# Fitting a minibinder to a putative replication factor A protein 3

A binding site that mixes oily and charged side chains poses a chemical problem: a partner must cover the nonpolar surface without stranding polar groups away from water. Putative replication factor A protein 3 from Hamiltosporidium magnivora offers such a site, with aromatic, aliphatic and sulfur-containing residues close to acidic and basic ones. Nothing here is measured; all structures and effects on binding are computed predictions.

Target sequence, possibly a single domain of the protein: MFINKDSLKNHINETVQIIGKVSRIEPPLIFLNTPEGDIKVTFVNLHKYTKSYICVTGKVQQDLTIQEIHVDHMGDNFDVEVYERIDK

Starting minibinder, 92 residues: SIFDKSVENKSDEEAFEILVEKMKSKNFREKTIKAALELIDKFKKEGNKEYVAAAIWMNFAARNADDITLMSKERLGEAYKKFIEGIVKLNQ

A model of the two together, with the target as the first chain:
């Protein structure tokens, strides 16, 4: 299920999917930039992040950070306009 | 229809293997992109986030099909089965 930053509080302890770009790395955190702002993600493995979109699958914590489970690299052929049209 | 309903009965890994073979066809890729958009438009209004998510992943897979074997088998296998389920519902 894809969610946005504003919905994080409704999904505490749930596994969710969020797509964005890494704006900052401050171990053990990455900052995932989204239209609603940055989301803090506690990473498991530090990936080679480019300017391309990634999808973080992770568990929403009580402090509204996301604990990483999996990262998918969306590359240069991700249809961001379609993604932005869905309700999150 | 090029969308085979029987995939719903497959394991995630079996569904992924079928998907990899089908994505060799440019016609299948094009039809998948179009069907994913229709699925999104139909089911976003109904709040059916599972079909919408499946359509997002299928759209991505079709647009990046040359690299599909580098993608998550479990994610795409599950997405493909859910996508077919959604296509069946779209035609009801």
């Amino acid at each position: 299920m894809f969610i946005n930053k504003d919905s994080l509080k409704n999904h505490i302890n749930e596994t969710v999917q969020i797509i964005g770009k890494v704006s900052r790395i401050e171990p053990p955190l990455i900052f995932l930039n989204t239209p609603e702002g940055d989301i803090k993600v506690t990473f498991v493995n530090l990936h080679k992040y480019t300017k391309s979109y990634i999808c973080v699958t992770g568990k929403v914590q009580q402090d509204l950070t996301i604990q990483e489970i999996h990262v998918d690299h969306m590359g240069d052929n991700f249809d961001v306009e379609v993604y932005e049209r869905i309700d999150k | 229809s090029i969308f085979d309903k029987s995939v719903e009965n497959k394991s995630d890994e079996e569904a992924f293997e079928i998907l990899v073979e089908k994505m060799k066809s440019k016609n299948f890729r094009e039809k998948t992109i179009k069907a994913a958009l229709e699925l999104i438009d139909k089911f976003k209004k109904e709040g059916n986030k599972e079909y919408v998510a499946a359509a997002i992943w299928m759209n991505f897979a079709a647009r990046n099909a040359d690299d599909i074997t580098l993608m998550s088998k479990e994610r795409l296998g599950e997405a493909y089965k859910k996508f077919i389920e959604g296509i069946v519902k779209l035609n009801q």

The binder lays helix 4 across the site, with helices 3 and 5 contributing at the sides. Every swap is in the binder, and each variant is compared with the parent, the best design up to that point.

## Helix 4 and the nonpolar patch

In comparison to the parent, the binder carrying Trp57Arg, Asn59Phe and Asn64Pro shows a large predicted loss of affinity. No reliable pose emerges, so only the parent's contacts can guide us. There, binder Trp57 lies against target Phe2, Gln17, Cys55, Asp72 and Met74, and binder Asn64 hydrogen-bonds to target Asn77. Arginine brings charge to a partly oily surface, while proline gives up those bonds and may distort the helix. Binder Asn59 only grazes target Asp79.

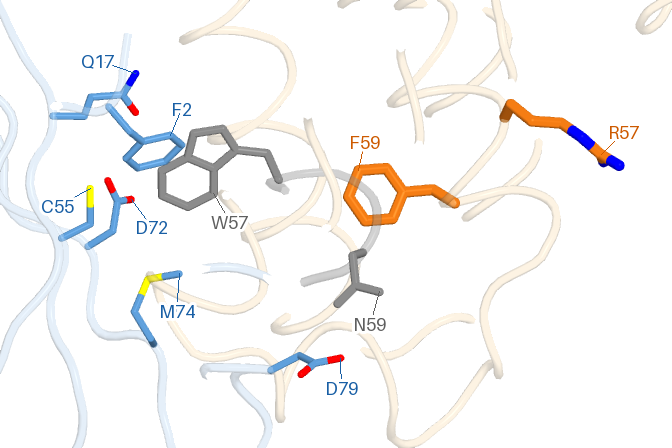
Trp57Arg and Asn59Phe are overlaid on the parent's pose near target Phe2, Met74 and Asp79, with old side chains gray, new ones orange and target residues blue. The close-ups each come from a single predicted structure, whose polar contacts are dashed; the text counts only contacts that most of the models share.

Benchmarked against the parent, the Trp57Arg, Ala65Val and Ile84Val variant ranks far lower for predicted binding. Its placement is uncertain too. Binder Ala65 and Ile84 make no steady target contact, so suspicion falls on the loss of the broad tryptophan ring and its hydrogen bond to target Gln17.

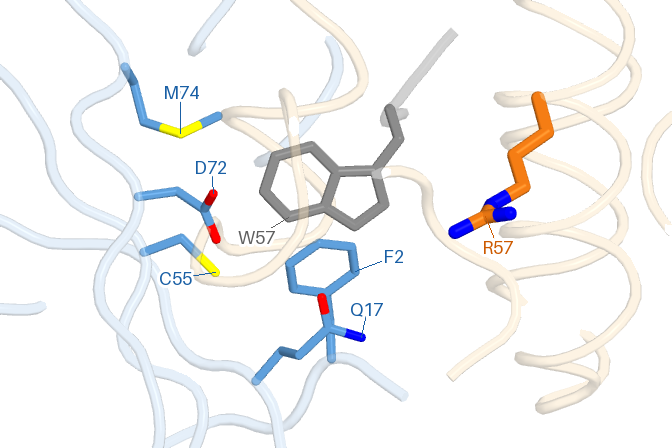
Trp57Arg is overlaid on the parent's pose among target Phe2, Gln17, Cys55, Asp72 and Met74.

After Leu37Met, Ile56Arg and Asn64His, the binder is predicted to bind much more loosely, with no dependable pose. In the parent, binder Leu37 touches target Val82, and binder Ile56 nestles among target Phe2, Val82 and Ile86. Burying arginine there is plausibly costly, and histidine may not reproduce the asparagine's bonds to target Asn77.

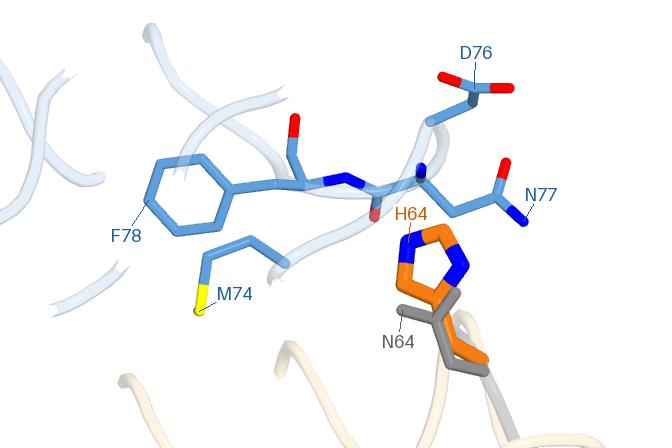
Asn64His is overlaid on the parent's pose beside target Met74, Asp76, Asn77 and Phe78.

With Val52Met and Ala53Met, the modelled interaction is strongly disfavoured, and the binder finds no settled position. Binder Val52 originally meets target Ile86, and binder Ala53 meets target Phe2. Methionine keeps the nonpolar character, so the likely trouble is length: a larger side chain can hold two surfaces apart.

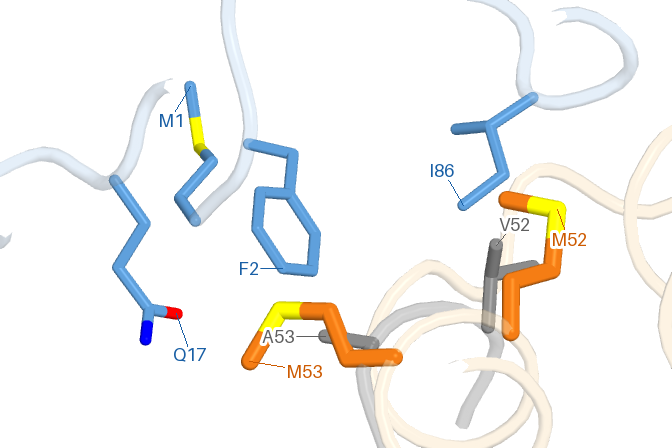
Val52Met and Ala53Met are shown with target Met1, Phe2, Gln17 and Ile86.

Introduce Lys49Tyr, Trp57Arg and Asn59Arg, and what you get is a steep decline in predicted binding. The complex cannot be placed with confidence. Binder Lys49 had rested on target Met1, but the recurring change is Trp57Arg. Although it is never tested alone, nearby target Asp72 seems unable to compensate an arginine for the lost aromatic packing.

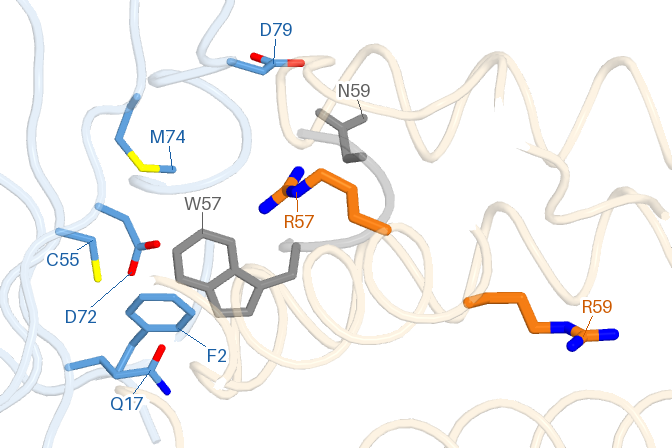
Trp57Arg and Asn59Arg are overlaid on the parent's pose near target Phe2, Asp72, Met74 and Asp79.

## The polar rim and the flanking helices

Carrying Ile40Ala, Phe60His and Arg63Tyr, the binder is expected to attach far less firmly. Binder His60 still touches target Met74 and Phe78, but its smaller, more polar ring probably suits them less. Binder Tyr63 stays against target Asp79 while losing the arginine's positive charge and its hydrogen bond to the target Asn77 backbone. Binder Ala40 now reaches target Ile86, but binder Ile56 slips off target Val82.

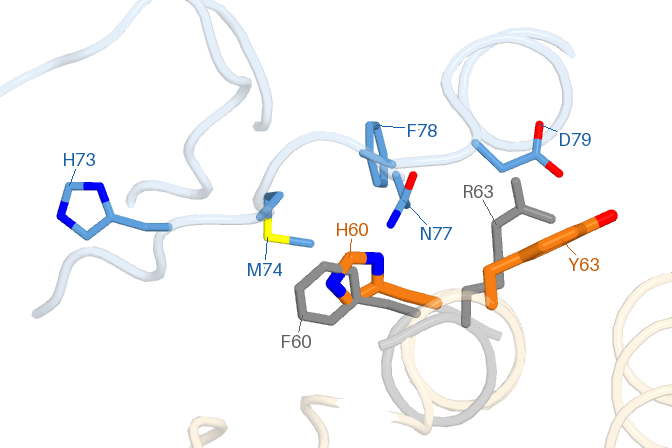
Phe60His and Arg63Tyr are shown with target Met74, Asn77, Phe78 and Asp79.

Relative to the parent, the binder with Leu37Ala and Asp41Ser shows a loss of computed affinity. Shortening these helix 3 residues removes the leucine's packing on target Val82 and the aspartate's salt bridge to target Arg85. Binder Ile40 picks up contacts with both target residues, apparently too little to compensate.

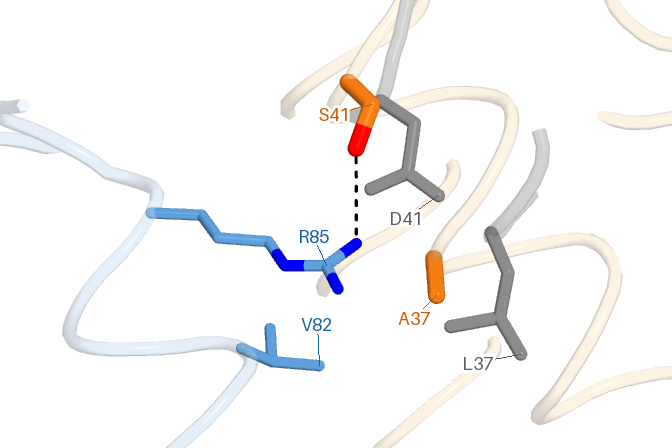
Leu37Ala and Asp41Ser are shown with target Val82 and Arg85.

The Lys49Ile and Phe60Trp variant ranks far below the parent for predicted binding. With no trustworthy pose, we can only suggest that tryptophan is too wide for the place binder Phe60 occupies against target Met74 and Phe78. A branched isoleucine beside target Met1 could also contribute.

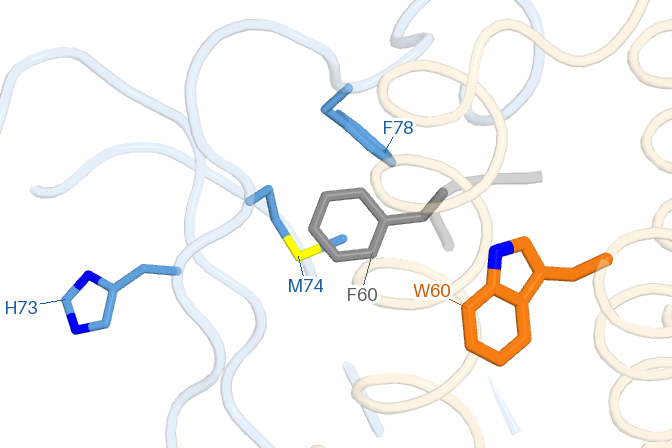
Phe60Trp is overlaid on the parent's pose beside target His73, Met74 and Phe78.

After Ile40Val, Arg63Gln and Arg75Met, the prediction is for much looser binding, in no well-defined orientation. Binder Ile40 has only a glancing role in the parent, whereas binder Arg75 forms a salt bridge with target Asp72 and hydrogen-bonds to target Gln17 and Thr57. Methionine can do neither, and glutamine at binder position 63 removes another positive charge facing acidic surface.

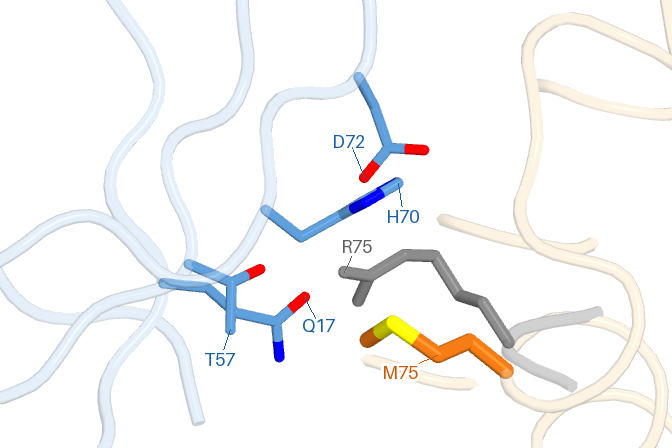
Arg75Met is overlaid on the parent's pose near target Gln17, Thr57, His70 and Asp72.

Under Leu37Glu, Asn59Glu and Asn64Glu, interaction is predicted to be heavily disfavoured, and the pose is unresolved. The swaps put acids where the parent approaches target Val82, Asp79 and Asn77, respectively. Repulsion is a reasonable inference, since this stretch of the target already carries Asp76, Asp79 and Glu81.

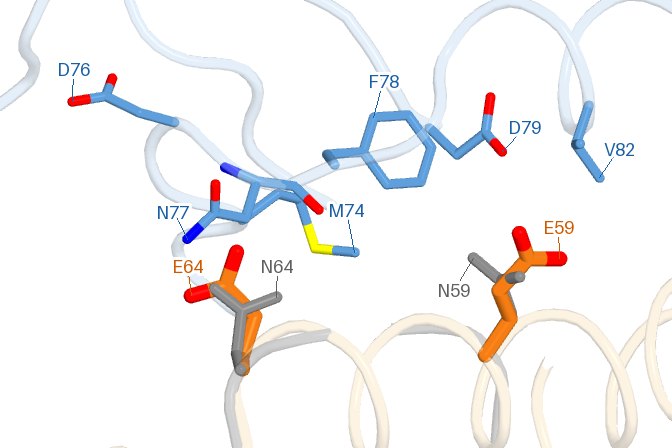
Asn59Glu and Asn64Glu are overlaid on the parent's pose near target Asp76, Asn77, Asp79 and Val82.

## The surface around target Phe2

Introduce Lys49Trp and Ile56Trp, and predicted binding falls sharply, leaving no credible pose. Tryptophan is hydrophobic, but at binder position 56 it must fit where isoleucine already touches target Phe2, Val82 and Ile86. Crowding is plausible there, or at the other new ring beside target Met1.

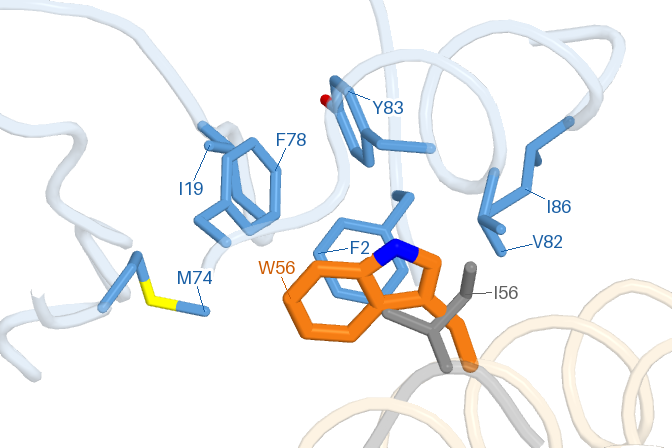
Ile56Trp is shown among target Phe2, Phe78, Val82, Tyr83 and Ile86.

Carrying Ile56Val and Phe60Tyr, the binder should attach less firmly, according to the prediction. Binder Val56, a carbon shorter, keeps target Phe2 and Ile86 but loses Val82. Binder Tyr60 hydrogen-bonds to the target His73 backbone and stays on Met74, but leaves Phe78. Binder Arg63 gains a salt bridge to target Asp79, yet both it and binder Asn64 lose their bonds to the target Asn77 backbone. The new polar contacts apparently cannot offset these losses.

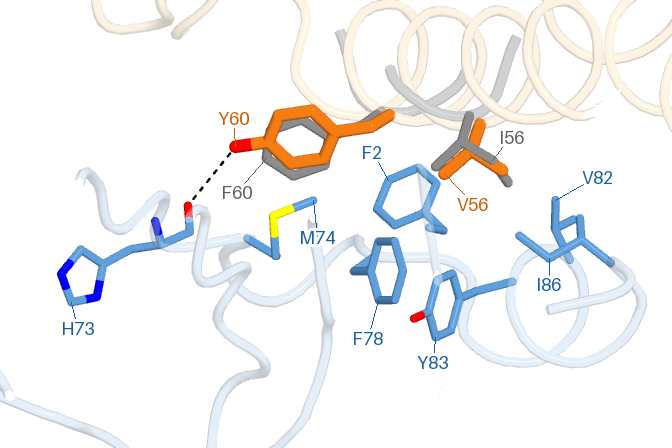
Ile56Val and Phe60Tyr are shown with target Phe2, His73, Met74, Phe78 and Val82.

Compared with the parent, the binder bearing Ala53Glu and Ile56Asn shows a large drop in modelled affinity. Its pose is indeterminate. Both original residues touch target Phe2, and their polar replacements would probably shed water there without finding hydrogen-bond partners.

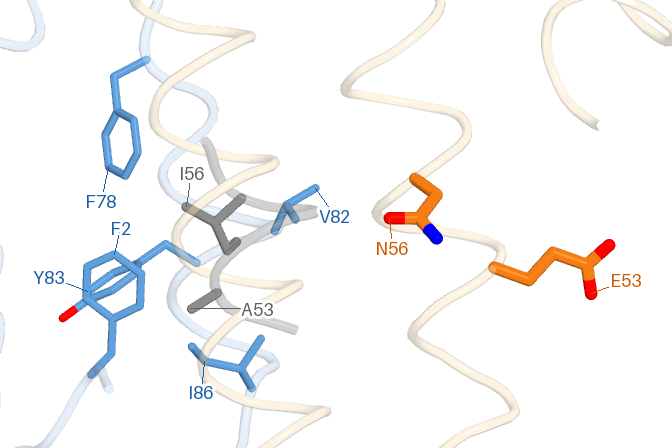
Ala53Glu and Ile56Asn are overlaid on the parent's pose near target Phe2, Val82 and Ile86.

Set against the parent, the Ala53Pro and Asn59Gln variant ranks far lower in computed binding, again without a secure pose. Glutamine is a mild change at a residue that only brushes target Asp79. Proline is the likelier cause, because it lacks a backbone NH and could disturb helix 4 just where it meets target Phe2.

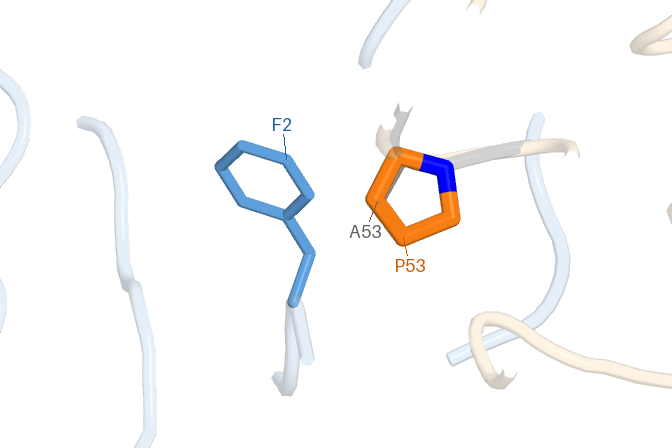
Ala53Pro is shown beside target Phe2.

## Target Met74 and the acidic stretch beyond it

After Lys26Pro, Phe60Tyr and Met71Phe, the binder is predicted to bind far more tightly, and this variant becomes the parent. Binder Tyr60 keeps target Met74 and Phe78, adds Ile19 and Asp79, and hydrogen-bonds to the Asp79 backbone. Binder Phe71 packs against target His73 and Met74, where methionine had no steady contact. Binder Pro26, like the lysine before it, has no lasting target contact, and binder Trp57 loses its bond to target Gln17.

The same tyrosine sat differently in the weaker variant with Ile56Val, so its value probably depends on its neighbours. No one swap can take the credit.

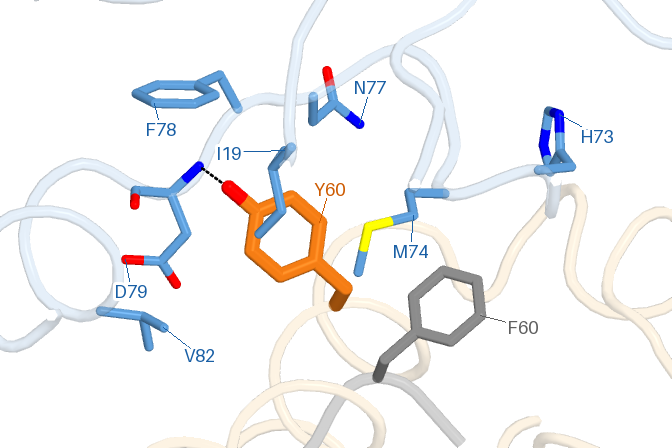
Phe60Tyr is shown with target Ile19, Met74, Phe78 and Asp79.

With Asp41Leu, Arg63His and Phe71Met, the modelled interaction is greatly disfavoured. Binder Leu41 abandons target Arg85. Binder His63 hydrogen-bonds to target Asp79 but lacks the salt bridges that arginine makes to target Asp79 and Glu81 in this parent. Binder Met71 keeps target Met74 but not His73, and binder Tyr60 lets go of target Asp79. Lost charge pairing and lost packing may both matter.

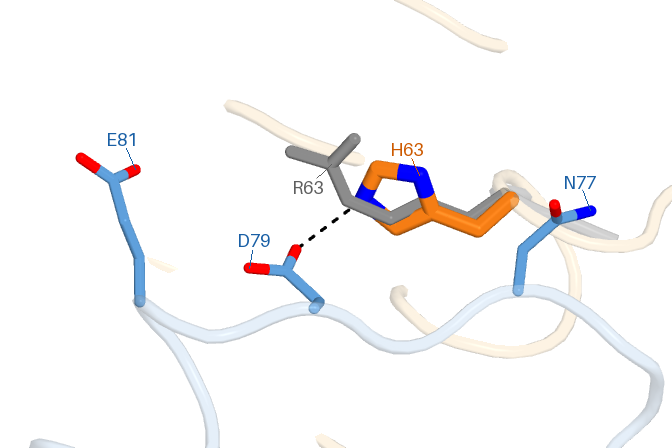
Arg63His is shown with target Asn77, Asp79 and Glu81.

Introduce Lys49Ser and Asn59Ala, and the result is an improvement in predicted binding, so both swaps pass into the new parent. Binder Ser49 still touches target Met1. Binder Ala59 stays on target Val82 but gives up the hydrogen bond that asparagine had come to make with target Asp79. Binder Lys44 gains a bond to the target Lys88 backbone, and binder Arg63 packs against target Asn77. The contacts do not clearly explain the gain; alanine's preference for helices may help.

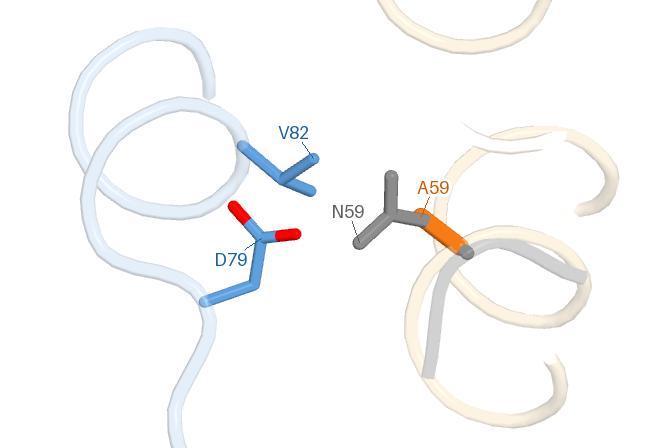
Asn59Ala is shown with target Asp79 and Val82.

Carrying Ile40Leu, Trp57Tyr and Ala59Asn, the binder is expected to attach less firmly. Binder Leu40 adds contact with target Val82, and binder Asn59 regains its bond to target Asp79. Binder Tyr57 hydrogen-bonds to target Asp72 but no longer reaches Cys55, while binder Tyr60 loses target Phe78. Once more, added hydrogen bonds seem not to repay lost nonpolar packing.

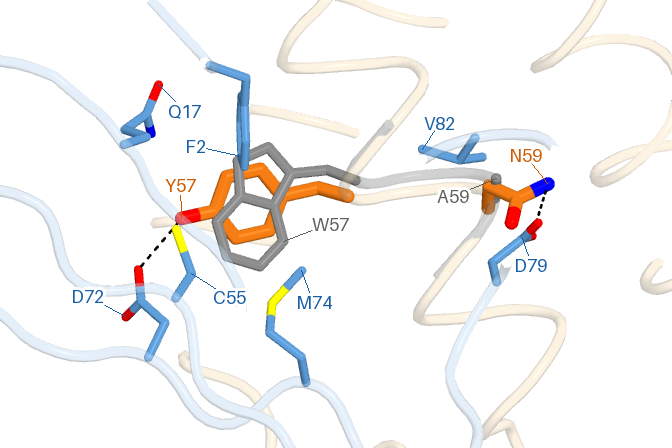
Trp57Tyr and Ala59Asn are shown with target Phe2, Cys55, Asp72, Met74 and Asp79.

In comparison to the parent, the binder carrying Leu37Ile and Leu70Ala shows essentially no change in predicted affinity, and the parent stays. Binder Ile37 keeps target Glu81 and Arg85 but loses Val82, and binder Lys44 leaves target Lys88. Binder Ala70 settles against target His73, and binder Phe71 gains target Gly75. These small shifts may cancel.

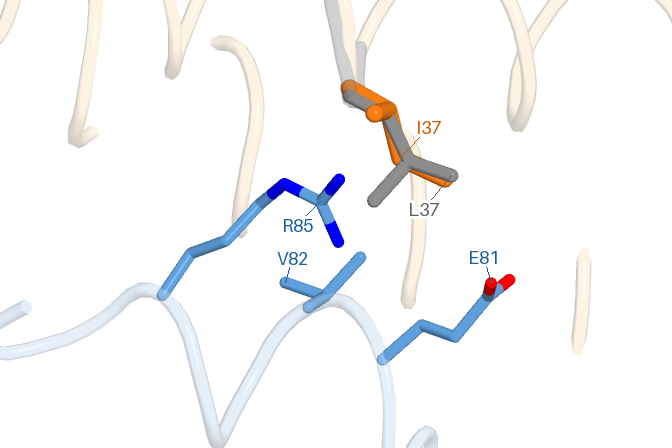
Leu37Ile is shown with target Glu81, Val82 and Arg85.

## The interface as a whole

The best design carries Lys26Pro, Lys49Ser, Asn59Ala, Phe60Tyr and Met71Phe. Its predicted binding is far better than the starting design's, and its interface is modelled with confidence.

Final sequence: SIFDKSVENKSDEEAFEILVEKMKSPNFREKTIKAALELIDKFKKEGNSEYVAAAIWMAYAARNADDITLFSKERLGEAYKKFIEGIVKLNQ

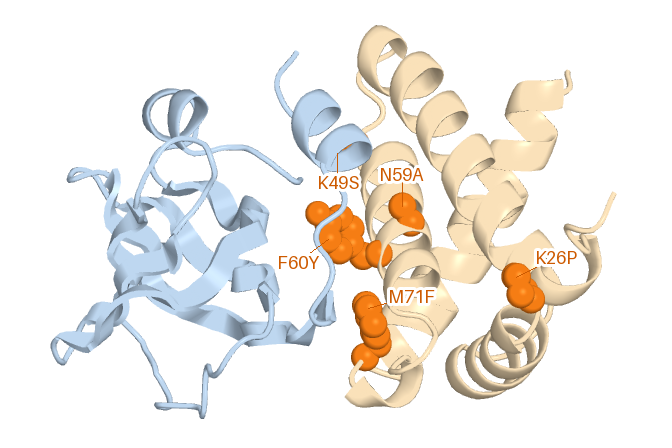
The final complex is shown with the target pale blue, the binder pale orange and side chains that differ from the start as orange spheres.

Because the swaps come in groups, the preference at any one position is an inference. The predictions favour a closely fitted nonpolar centre: on the binder, a small Ala53 against target Phe2, Ile56 among target Phe2, Val82 and Ile86, and the broad Trp57 ring over target Phe2, Cys55 and Met74. With Ile56 retained, they favour binder Tyr60 and Phe71 together around target Met74, with the tyrosine also bonding to the target Asp79 backbone.

At the rim, they favour complementary polar groups: binder Asp41 for target Arg85, binder Arg63 for target Asp79, binder Arg75 for target Asp72, and binder Asn64 for the target loop around Asn77. Small side chains suit binder positions 49 and 59 in combination, and position 37 appears to accept leucine or isoleucine.

The predictions argue against charge or extra bulk at binder positions 53 and 56, arginine at 57, tryptophan or histidine at 60, proline in helix 4, acids facing the target's acidic stretch, and trading central nonpolar packing for an extra hydrogen bond.